The target was large ribosomal subunit protein uL16: MLSPKRTKFRKQHKGRIHGPAKAGTSLNFGAYGLKAMEPERLNAREIEAARRAITRHMKRAGRVWIRIFPDVPVSKKPAEVRMGSGKGAPEFWVAKVKPGRILFEIDGVDLETAKEAMRLGQAKLSINTKFIARTV

The starting binder was a nanobody (VHH): EVQLVESGGGLVQPGGSLRLSCAASGFTVDSFLMSWVRQAPGKGLEWVSYIWADDGQTNYADSVKGRFTISRDNSKNTLYLQMNSLRAEDTASYYCARIATSPNERDVWGQGTLVTVSS

The predicted pose of the binder on its target:
């Protein structure tokens, strides 16, 4: 809603998210993961929807770890504000993600279940992702 | 109606501890992403901590990690923030919030509780 309508400028206008992620790029908890393949700001709605989709498919089996969280506030001030609107400035929050950042990890289910759980989770996100599995 | 009411703020010396409470009504705290957010005088909002719906995974801002602990008591429908090793820079109004997770939701905020860390 807030950004310039349909950014005509390339990815550089998305807060200048440059280059691949330098942290959070390997599995730390589970055998399987969902990795971001492009830069984006993911809001709390997307992240929670993905979490619920993954958990539902696993039918409470196994475990899910959330590797990102919406810790960056997006405020009407001091951005391009319409002063005097009186909207009560509700904040919403985003996670800034870079390509390579692991978003979720899961364990305690077989590979087929993990792939489908992550596919359903990815469907709730606004970015391309890649399913990964622990190589060793 | 959905309401959040914070309490437990006050004056405390550096190194001290406080426990903030956030009593919720109109929904169950374990069904939503819940947050603590603070605002120092004259500053913008700073996210402090999350506790996620269902299994209650938690996250903390680097500035409070290791010192603050978010928790909830589902039987009392109350969110907590245990603040230890307080520093002057922790002085702020602290708000609890229910974070919107669908397009037709909005964040719900409490009125805030003031924490002053000062000698």
């Amino acid at each position: 809603m807030l950004s310039p309508k349909r950014t005509k400028f390339r990815k550089q206008h998305k807060g200048r998210i440059h280059g691949p992620a330098k942290a959070g790029t390997s599995l730390n908890f589970g055998a399987y993961g969902l990795k971001a393949m492009e830069p984006e700001r993911l809001n709390a709605r997307e992240i929670e929807a993905a979490r619920r989709a993954i958990t539902r498919h696993m039918k409470r089996a196994g475990r899910v770890w959330i590797r990102i969280f919406p810790d960056v506030p997006v405020s009407k001030k001091p951005a391009e504000v319409r002063m005097g609107s009186g909207k009560g400035a509700p904040e919403f929050w985003v996670a800034k993600v870079k390509p390579g950042r692991i978003l979720f990890e899961i364990d305690g289910v077989d590979l087929e279940t993990a792939k489908e759980a992550m596919r359903l989770g990815q469907a709730k996100l606004s970015i391309n992702t890649k399913f990964i599995a622990r190589t060793v | 109606e959905v309401q959040l009411v914070e309490s437990g703020g006050g004056l405390v010396q550096p190194g001290g501890s406080l426990r903030l409470s956030c009593a919720a009504s109109g929904f169950t705290v374990d069904s939503f992403l819940m947050s603590w957010v603070r605002q120092a005088p004259g500053k913008g909002l700073e996210w402090v901590s999350y506790i996620w719906a269902d299994d209650g995974q938690t996250n903390y801002a680097d500035s409070v990690k290791g010192r603050f602990t978010i928790s909830r008591d589902n039987s009392k429908n109350t969110l907590y923030l245990q603040m230890n090793s307080l520093r002057a820079e922790d002085t702020a109004s602290y708000y609890c919030a229910r974070i919107a997770t669908s397009p037709n939701e909005r964040d719900v905020w409490g009125q805030g509780t003031l924490v002053t860390v000062s000698s």

Residues are numbered sequentially along each chain, without an antibody numbering scheme. The site on the target combined a charged helix, carrying R45, E48, R51 and R52, with a largely nonpolar surface formed by I47, I66, F69, P70 and W93. The nanobody's second complementarity-determining region (CDR2) spanned both features, CDR1 and CDR3 met the helix, and framework residues V37, W47 and W109 covered target W93.

All structures and binding outcomes here were computed, and none was measured. Each mutant was made from, and compared with, the best nanobody so far, called the template.

The first edit, W52->Y in CDR2, lowered predicted affinity. The tryptophan had lain against target I47, E48, I66, F69 and P70. Tyrosine kept I66 and F69 and reached R51, but lost the other three. Its smaller ring was probably less able to bridge the helix and the nonpolar surface.

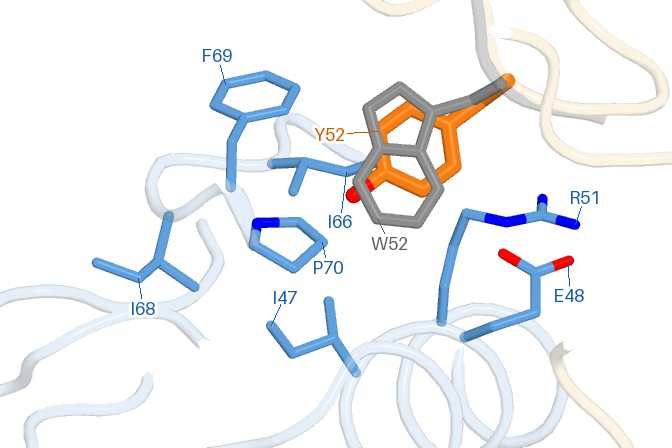
W52->Y near target I47, E48, R51, I66, F69 and P70, with the old side chain gray, the new one orange and target residues blue. Only one of the repeated predictions is pictured each time, with dashes for its possible hydrogen bonds; the discussion ignores those that don't recur across predictions.

With N59->I in CDR2, the nanobody was much less likely to bind, by the model. The asparagine had rested on target F69, whereas the mutant could not be placed reliably. Although isoleucine might seem a good partner for an aromatic ring, the position may need the shape or hydrogen bonding of an amide.

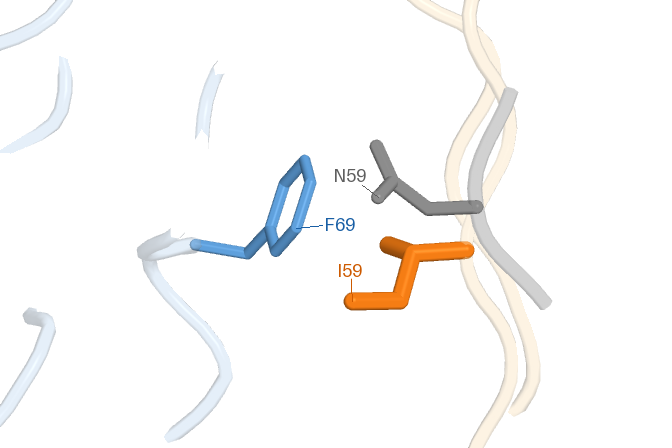
N59->I beside target F69.

Combining W52->Y and Q57->A in CDR2 with D107->A in CDR3 greatly reduced predicted binding. Binder Q57 had hydrogen-bonded to the backbone of target V64 and I66, which an alanine side chain cannot do, while D107 had only grazed target W93. No dependable pose emerged, and the loss could not be divided among the edits.

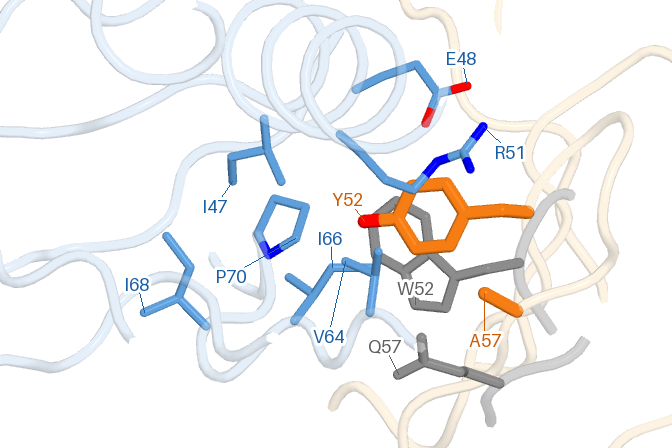
W52->Y and Q57->A with target I47, E48, V64, I66 and P70.

When W52->Y was joined by the CDR3 edits A100->S and D107->A, predicted affinity fell steeply. Binder A100 had made only slight contact with target A44 and R45, and the mutant's position was uncertain. Keeping Q57 was therefore not enough to protect this combination.

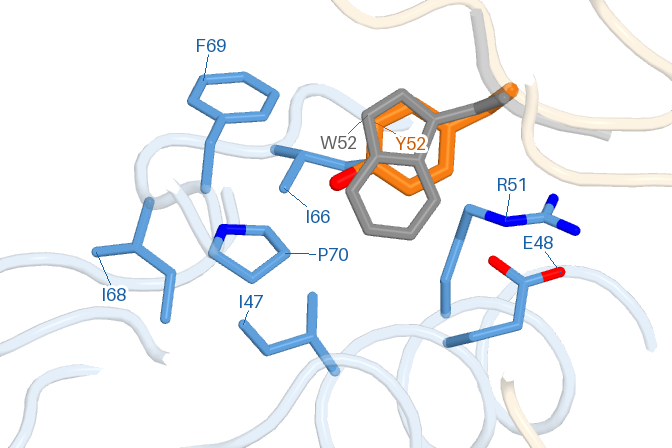
W52->Y among target I47, E48, I66, F69 and P70.

A mutant carrying L33->H in CDR1, D54->N in CDR2 and I99->L in CDR3 had far lower predicted affinity. Binder L33 and I99 had lightly touched target A44, but D54 had formed a salt bridge with target R51. Neutralizing that charge was a plausible cause, although there was no trustworthy pose to inspect.

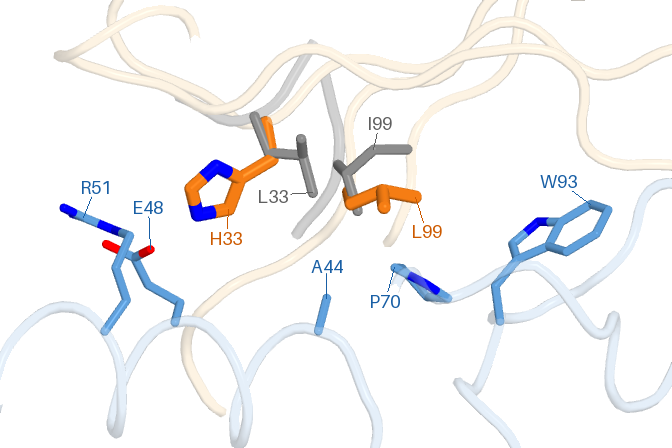
I99->L and L33->H with target A44, E48, R51, P70 and W93.

The CDR3 edit I99->V was predicted to be harmful. Isoleucine had brushed target A44 and W93, and valine, one carbon smaller, reached only A44. Binder L45 in the framework gained contact with target W93, but this apparently did not compensate. Such small contact changes explained the result only weakly.

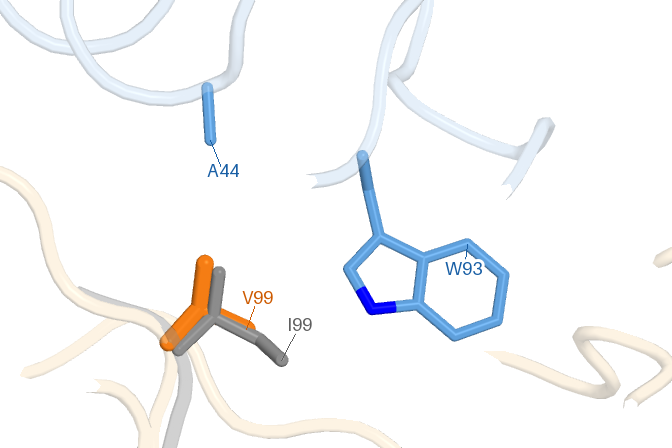
I99->V near target A44 and W93.

After W52->Y and D54->G in CDR2 and S102->D in CDR3, predicted binding was sharply reduced. These edits shrank the aromatic ring, removed the acidic partner of target R51 and introduced an acid near target R45. The model found no convincing pose, so there was no evidence that a new salt bridge replaced the old one.

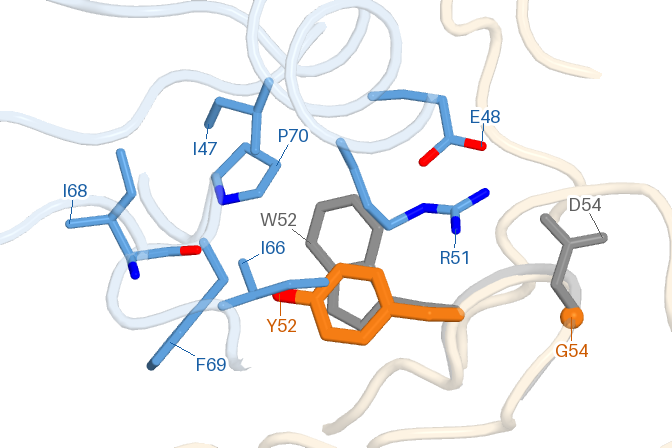
W52->Y and D54->G, overlaid on the template's pose, with target E48, R51, I66 and F69.

With S102->L alone, predicted affinity rose. The serine in CDR3 had scarcely reached target R45, whereas the leucine engaged it through a backbone hydrogen bond, and binder I99 now packed against target W93. A leucine side chain cannot form hydrogen bonds, so the benefit may have come from a better-seated loop. This mutant became the template.

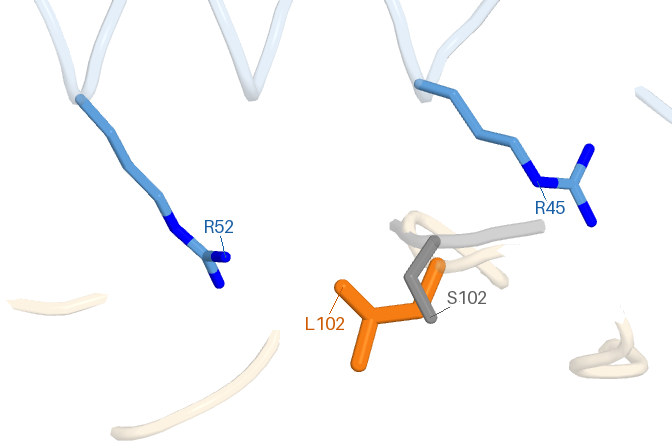
S102->L with target R45 and R52.

Together, Y50->G and Q57->W in CDR2 and I99->N in CDR3 were predicted to be very harmful. Binder Y50 had covered target F69 and P70 and hydrogen-bonded to the P70 backbone, while glycine hardly met F69. Tryptophan at 57 lost the bonds to the target's strand backbone, and asparagine at 99 only skimmed target W93. The nanobody shifted, bringing its L33 against target F69, which seemed a poor exchange for the contacts lost.

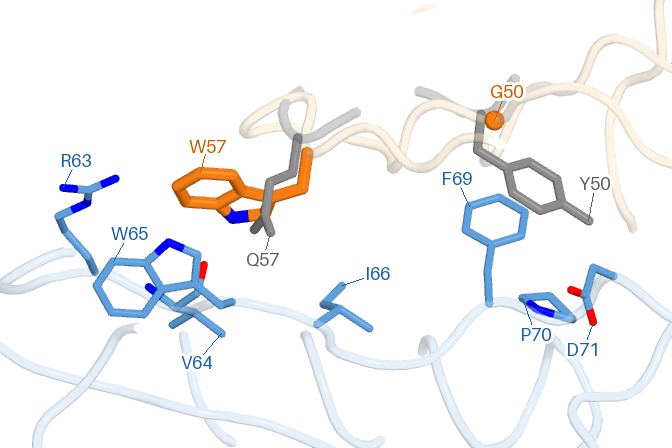
Q57->W and Y50->G with target R63, V64, I66, F69 and P70.

The CDR3 edit D107->N made binding less likely, by the model. In this template the aspartate accepted a hydrogen bond from target W93, but asparagine made only a glancing contact with target E91. As the pose moved, binder I99 and W109 lost their packing against target W93 and P90, respectively, while binder L45 met W93. The carboxylate may have helped to hold this edge in place.

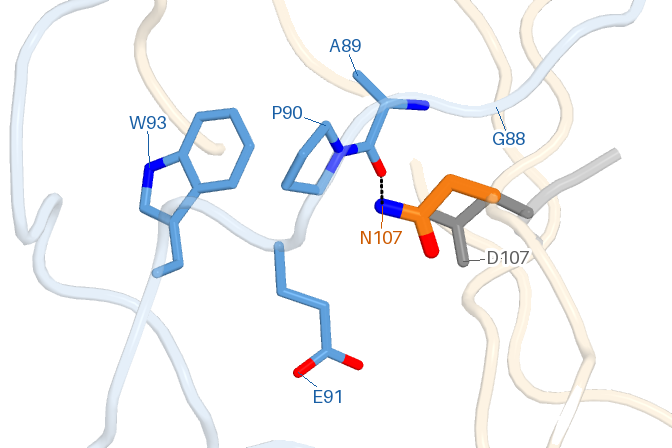
D107->N near target P90, E91 and W93.

For Y50->L and A53->E in CDR2 with L102->T in CDR3, predicted affinity was much lower. Leucine lacked the hydroxyl that binder Y50 had offered to the backbone of target P70. Glutamate put a negative charge near target E48 as well as R51, and threonine replaced the residue bonded to target R45. Any of these could have mattered, as the mutant's pose was unresolved.

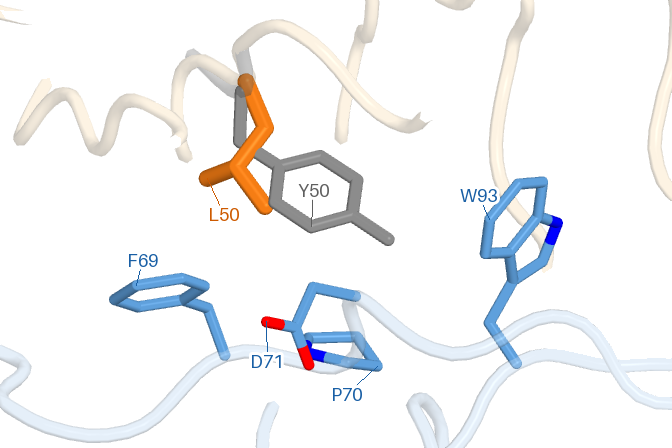
Y50->L, overlaid on the template's pose, with target F69, P70, D71 and W93.

In CDR1, S31->N left predicted binding essentially unchanged. The serine had made a backbone hydrogen bond to target R52 in the starting design, but was only marginally in contact in this template. Asparagine found no lasting partner, suggesting that little depended on this position. The edit was not retained.

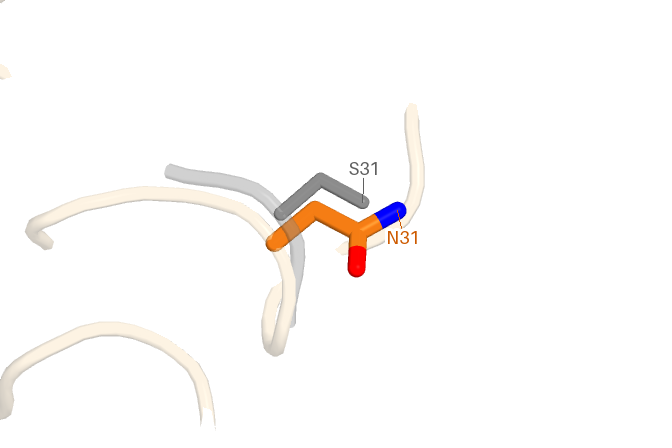
S31->N, with no target residue close enough to be drawn.

Repeating W52->Y on the template containing L102 caused a large fall in predicted affinity. Tyrosine again held target I66 and F69 while giving up I47, E48 and P70, and this time it did not pack against R51. Losses in two backgrounds suggested that the full breadth of the indole ring mattered.

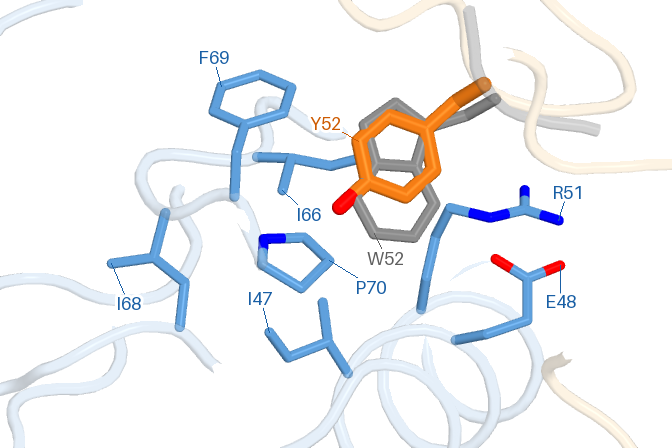
W52->Y with target I47, E48, R51, I66, F69 and P70.

The single CDR2 edit D54->A was predicted to be severely harmful. The salt bridge to target R51 disappeared, alanine made no stable contact, and binder W52 lost its packing against target E48. The aspartate thus appeared both to pair with a charge and to steady the neighboring ring against the helix.

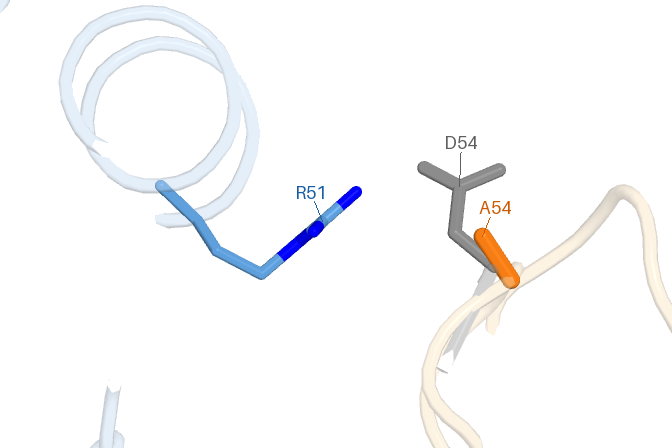
D54->A beside target R51.

The combination of D30->Y in CDR1 with A53->P and Q57->V in CDR2 improved predicted binding. Proline packed against target E48 and R51, which alanine had barely reached, and its ring may also have stiffened the loop. Valine gave up the glutamine's hydrogen bonds and its contact with target W65, but kept a nonpolar contact with I66. Neither residue at binder position 30 touched the target consistently. Elsewhere, binder I99 lost its packing with target W93, and L102 its bond to target R45. Although proline offered the most visible gain, no mutant isolated its effect. All three edits passed into the new template.

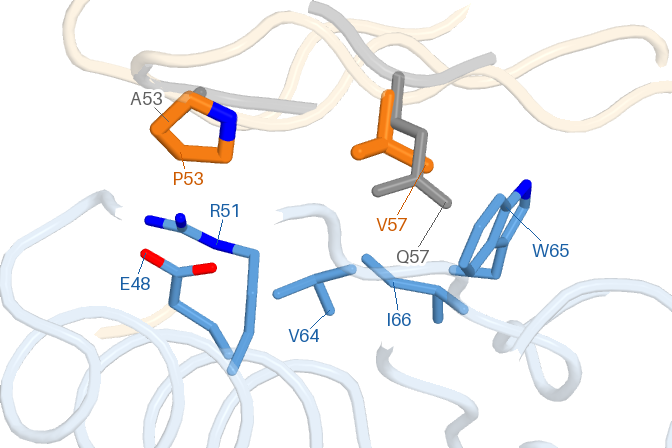
Q57->V and A53->P with target E48, R51, V64, W65 and I66.

With P53->D and D55->N in CDR2 and P103->Q in CDR3, the model judged binding far less likely. Binder P53 had rested against target E48 and R51, and P103 against R45, while D55 had formed a salt bridge with target R60. The mutant had no well-defined pose. Losing two rigid rings, neutralizing the bridge and placing an acid beside target E48 were all possible causes.

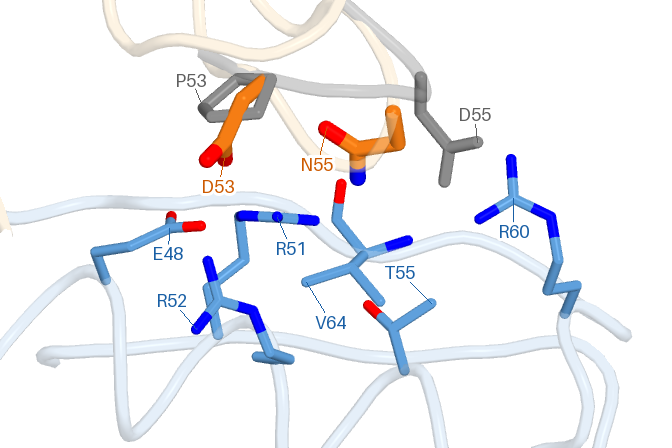
P53->D and D55->N, overlaid on the template's pose, with target E48, R51, R52 and R60.

The CDR2 edit D54->Y strongly reduced predicted binding. In place of the salt bridge, tyrosine made only faint contact with target R51 and R52, and binder P53 no longer packed against R51. Binder D55 took up a salt bridge with that arginine, and D107 hydrogen-bonded to target W93, without making up the loss. Since both a small and a large neutral residue fared badly, a charge at this particular position was probably what counted.

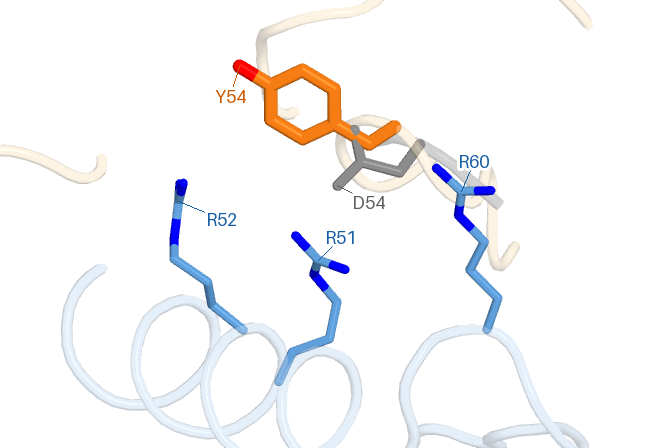
D54->Y near target R51, R52 and R60.

Introducing L33->V, P53->L and D107->Q, one in each CDR, gave markedly lower predicted affinity. Binder L33 had been at the fringe of target A44, and D107 at the fringe of P90 and W93, so only the proline had been closely packed. Its replacement was a reasonable suspect, but without a reliable pose the other edits could not be excluded.

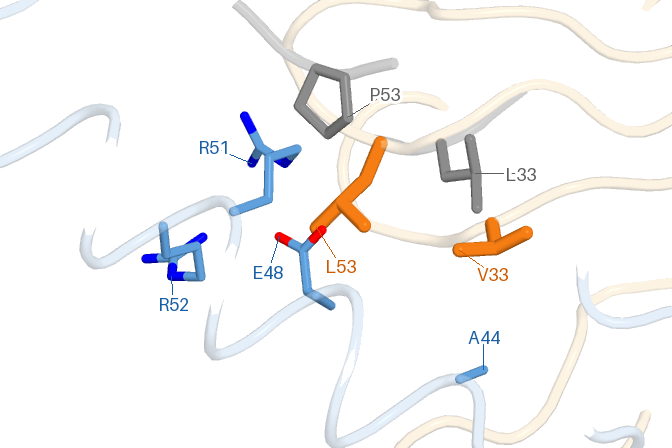
P53->L and L33->V with target A44, E48, R51 and R52.

The best design carried D30->Y, A53->P, Q57->V and S102->L, and its predicted affinity was far higher than that of the starting nanobody: EVQLVESGGGLVQPGGSLRLSCAASGFTVYSFLMSWVRQAPGKGLEWVSYIWPDDGVTNYADSVKGRFTISRDNSKNTLYLQMNSLRAEDTASYYCARIATLPNERDVWGQGTLVTVSS

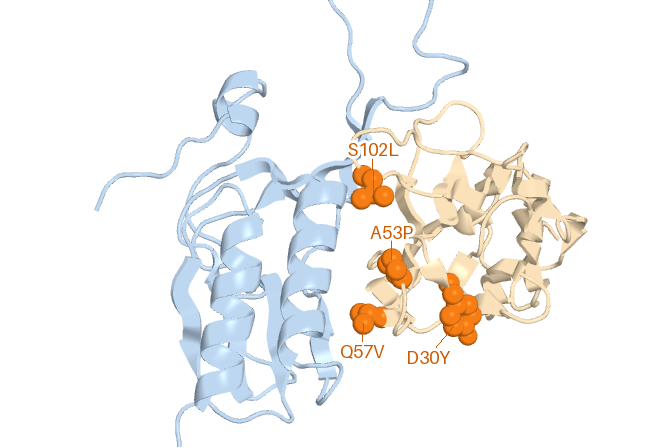
The whole final complex, with the target pale blue, the binder pale orange and side chains that differ from the start as orange spheres.

In this confidently modelled complex, CDR2 carried much of the interface. The predictions favored a broad tryptophan ring at binder position 52, joining the target's helix to I66, F69 and P70, and an aspartate at 54, paired with target R51. They also favored asparagine at 59, which in the final design both rested on target F69 and hydrogen-bonded to the I66 backbone. Support for an aromatic hydrogen-bond donor at 50, proline at 53, an acid at 55 and valine at 57 came only from contacts and combined edits.

Outside CDR2, the predictions preferred leucine to serine at binder position 102, isoleucine to valine at 99 and aspartate to asparagine at 107. The nonpolar framework residues V37, L45, W47 and W109, which were never edited, covered the target around F69, P90 and W93. By the model, the clearest changes to avoid were a smaller ring at 52, a neutral residue at 54 and isoleucine in place of the amide at 59.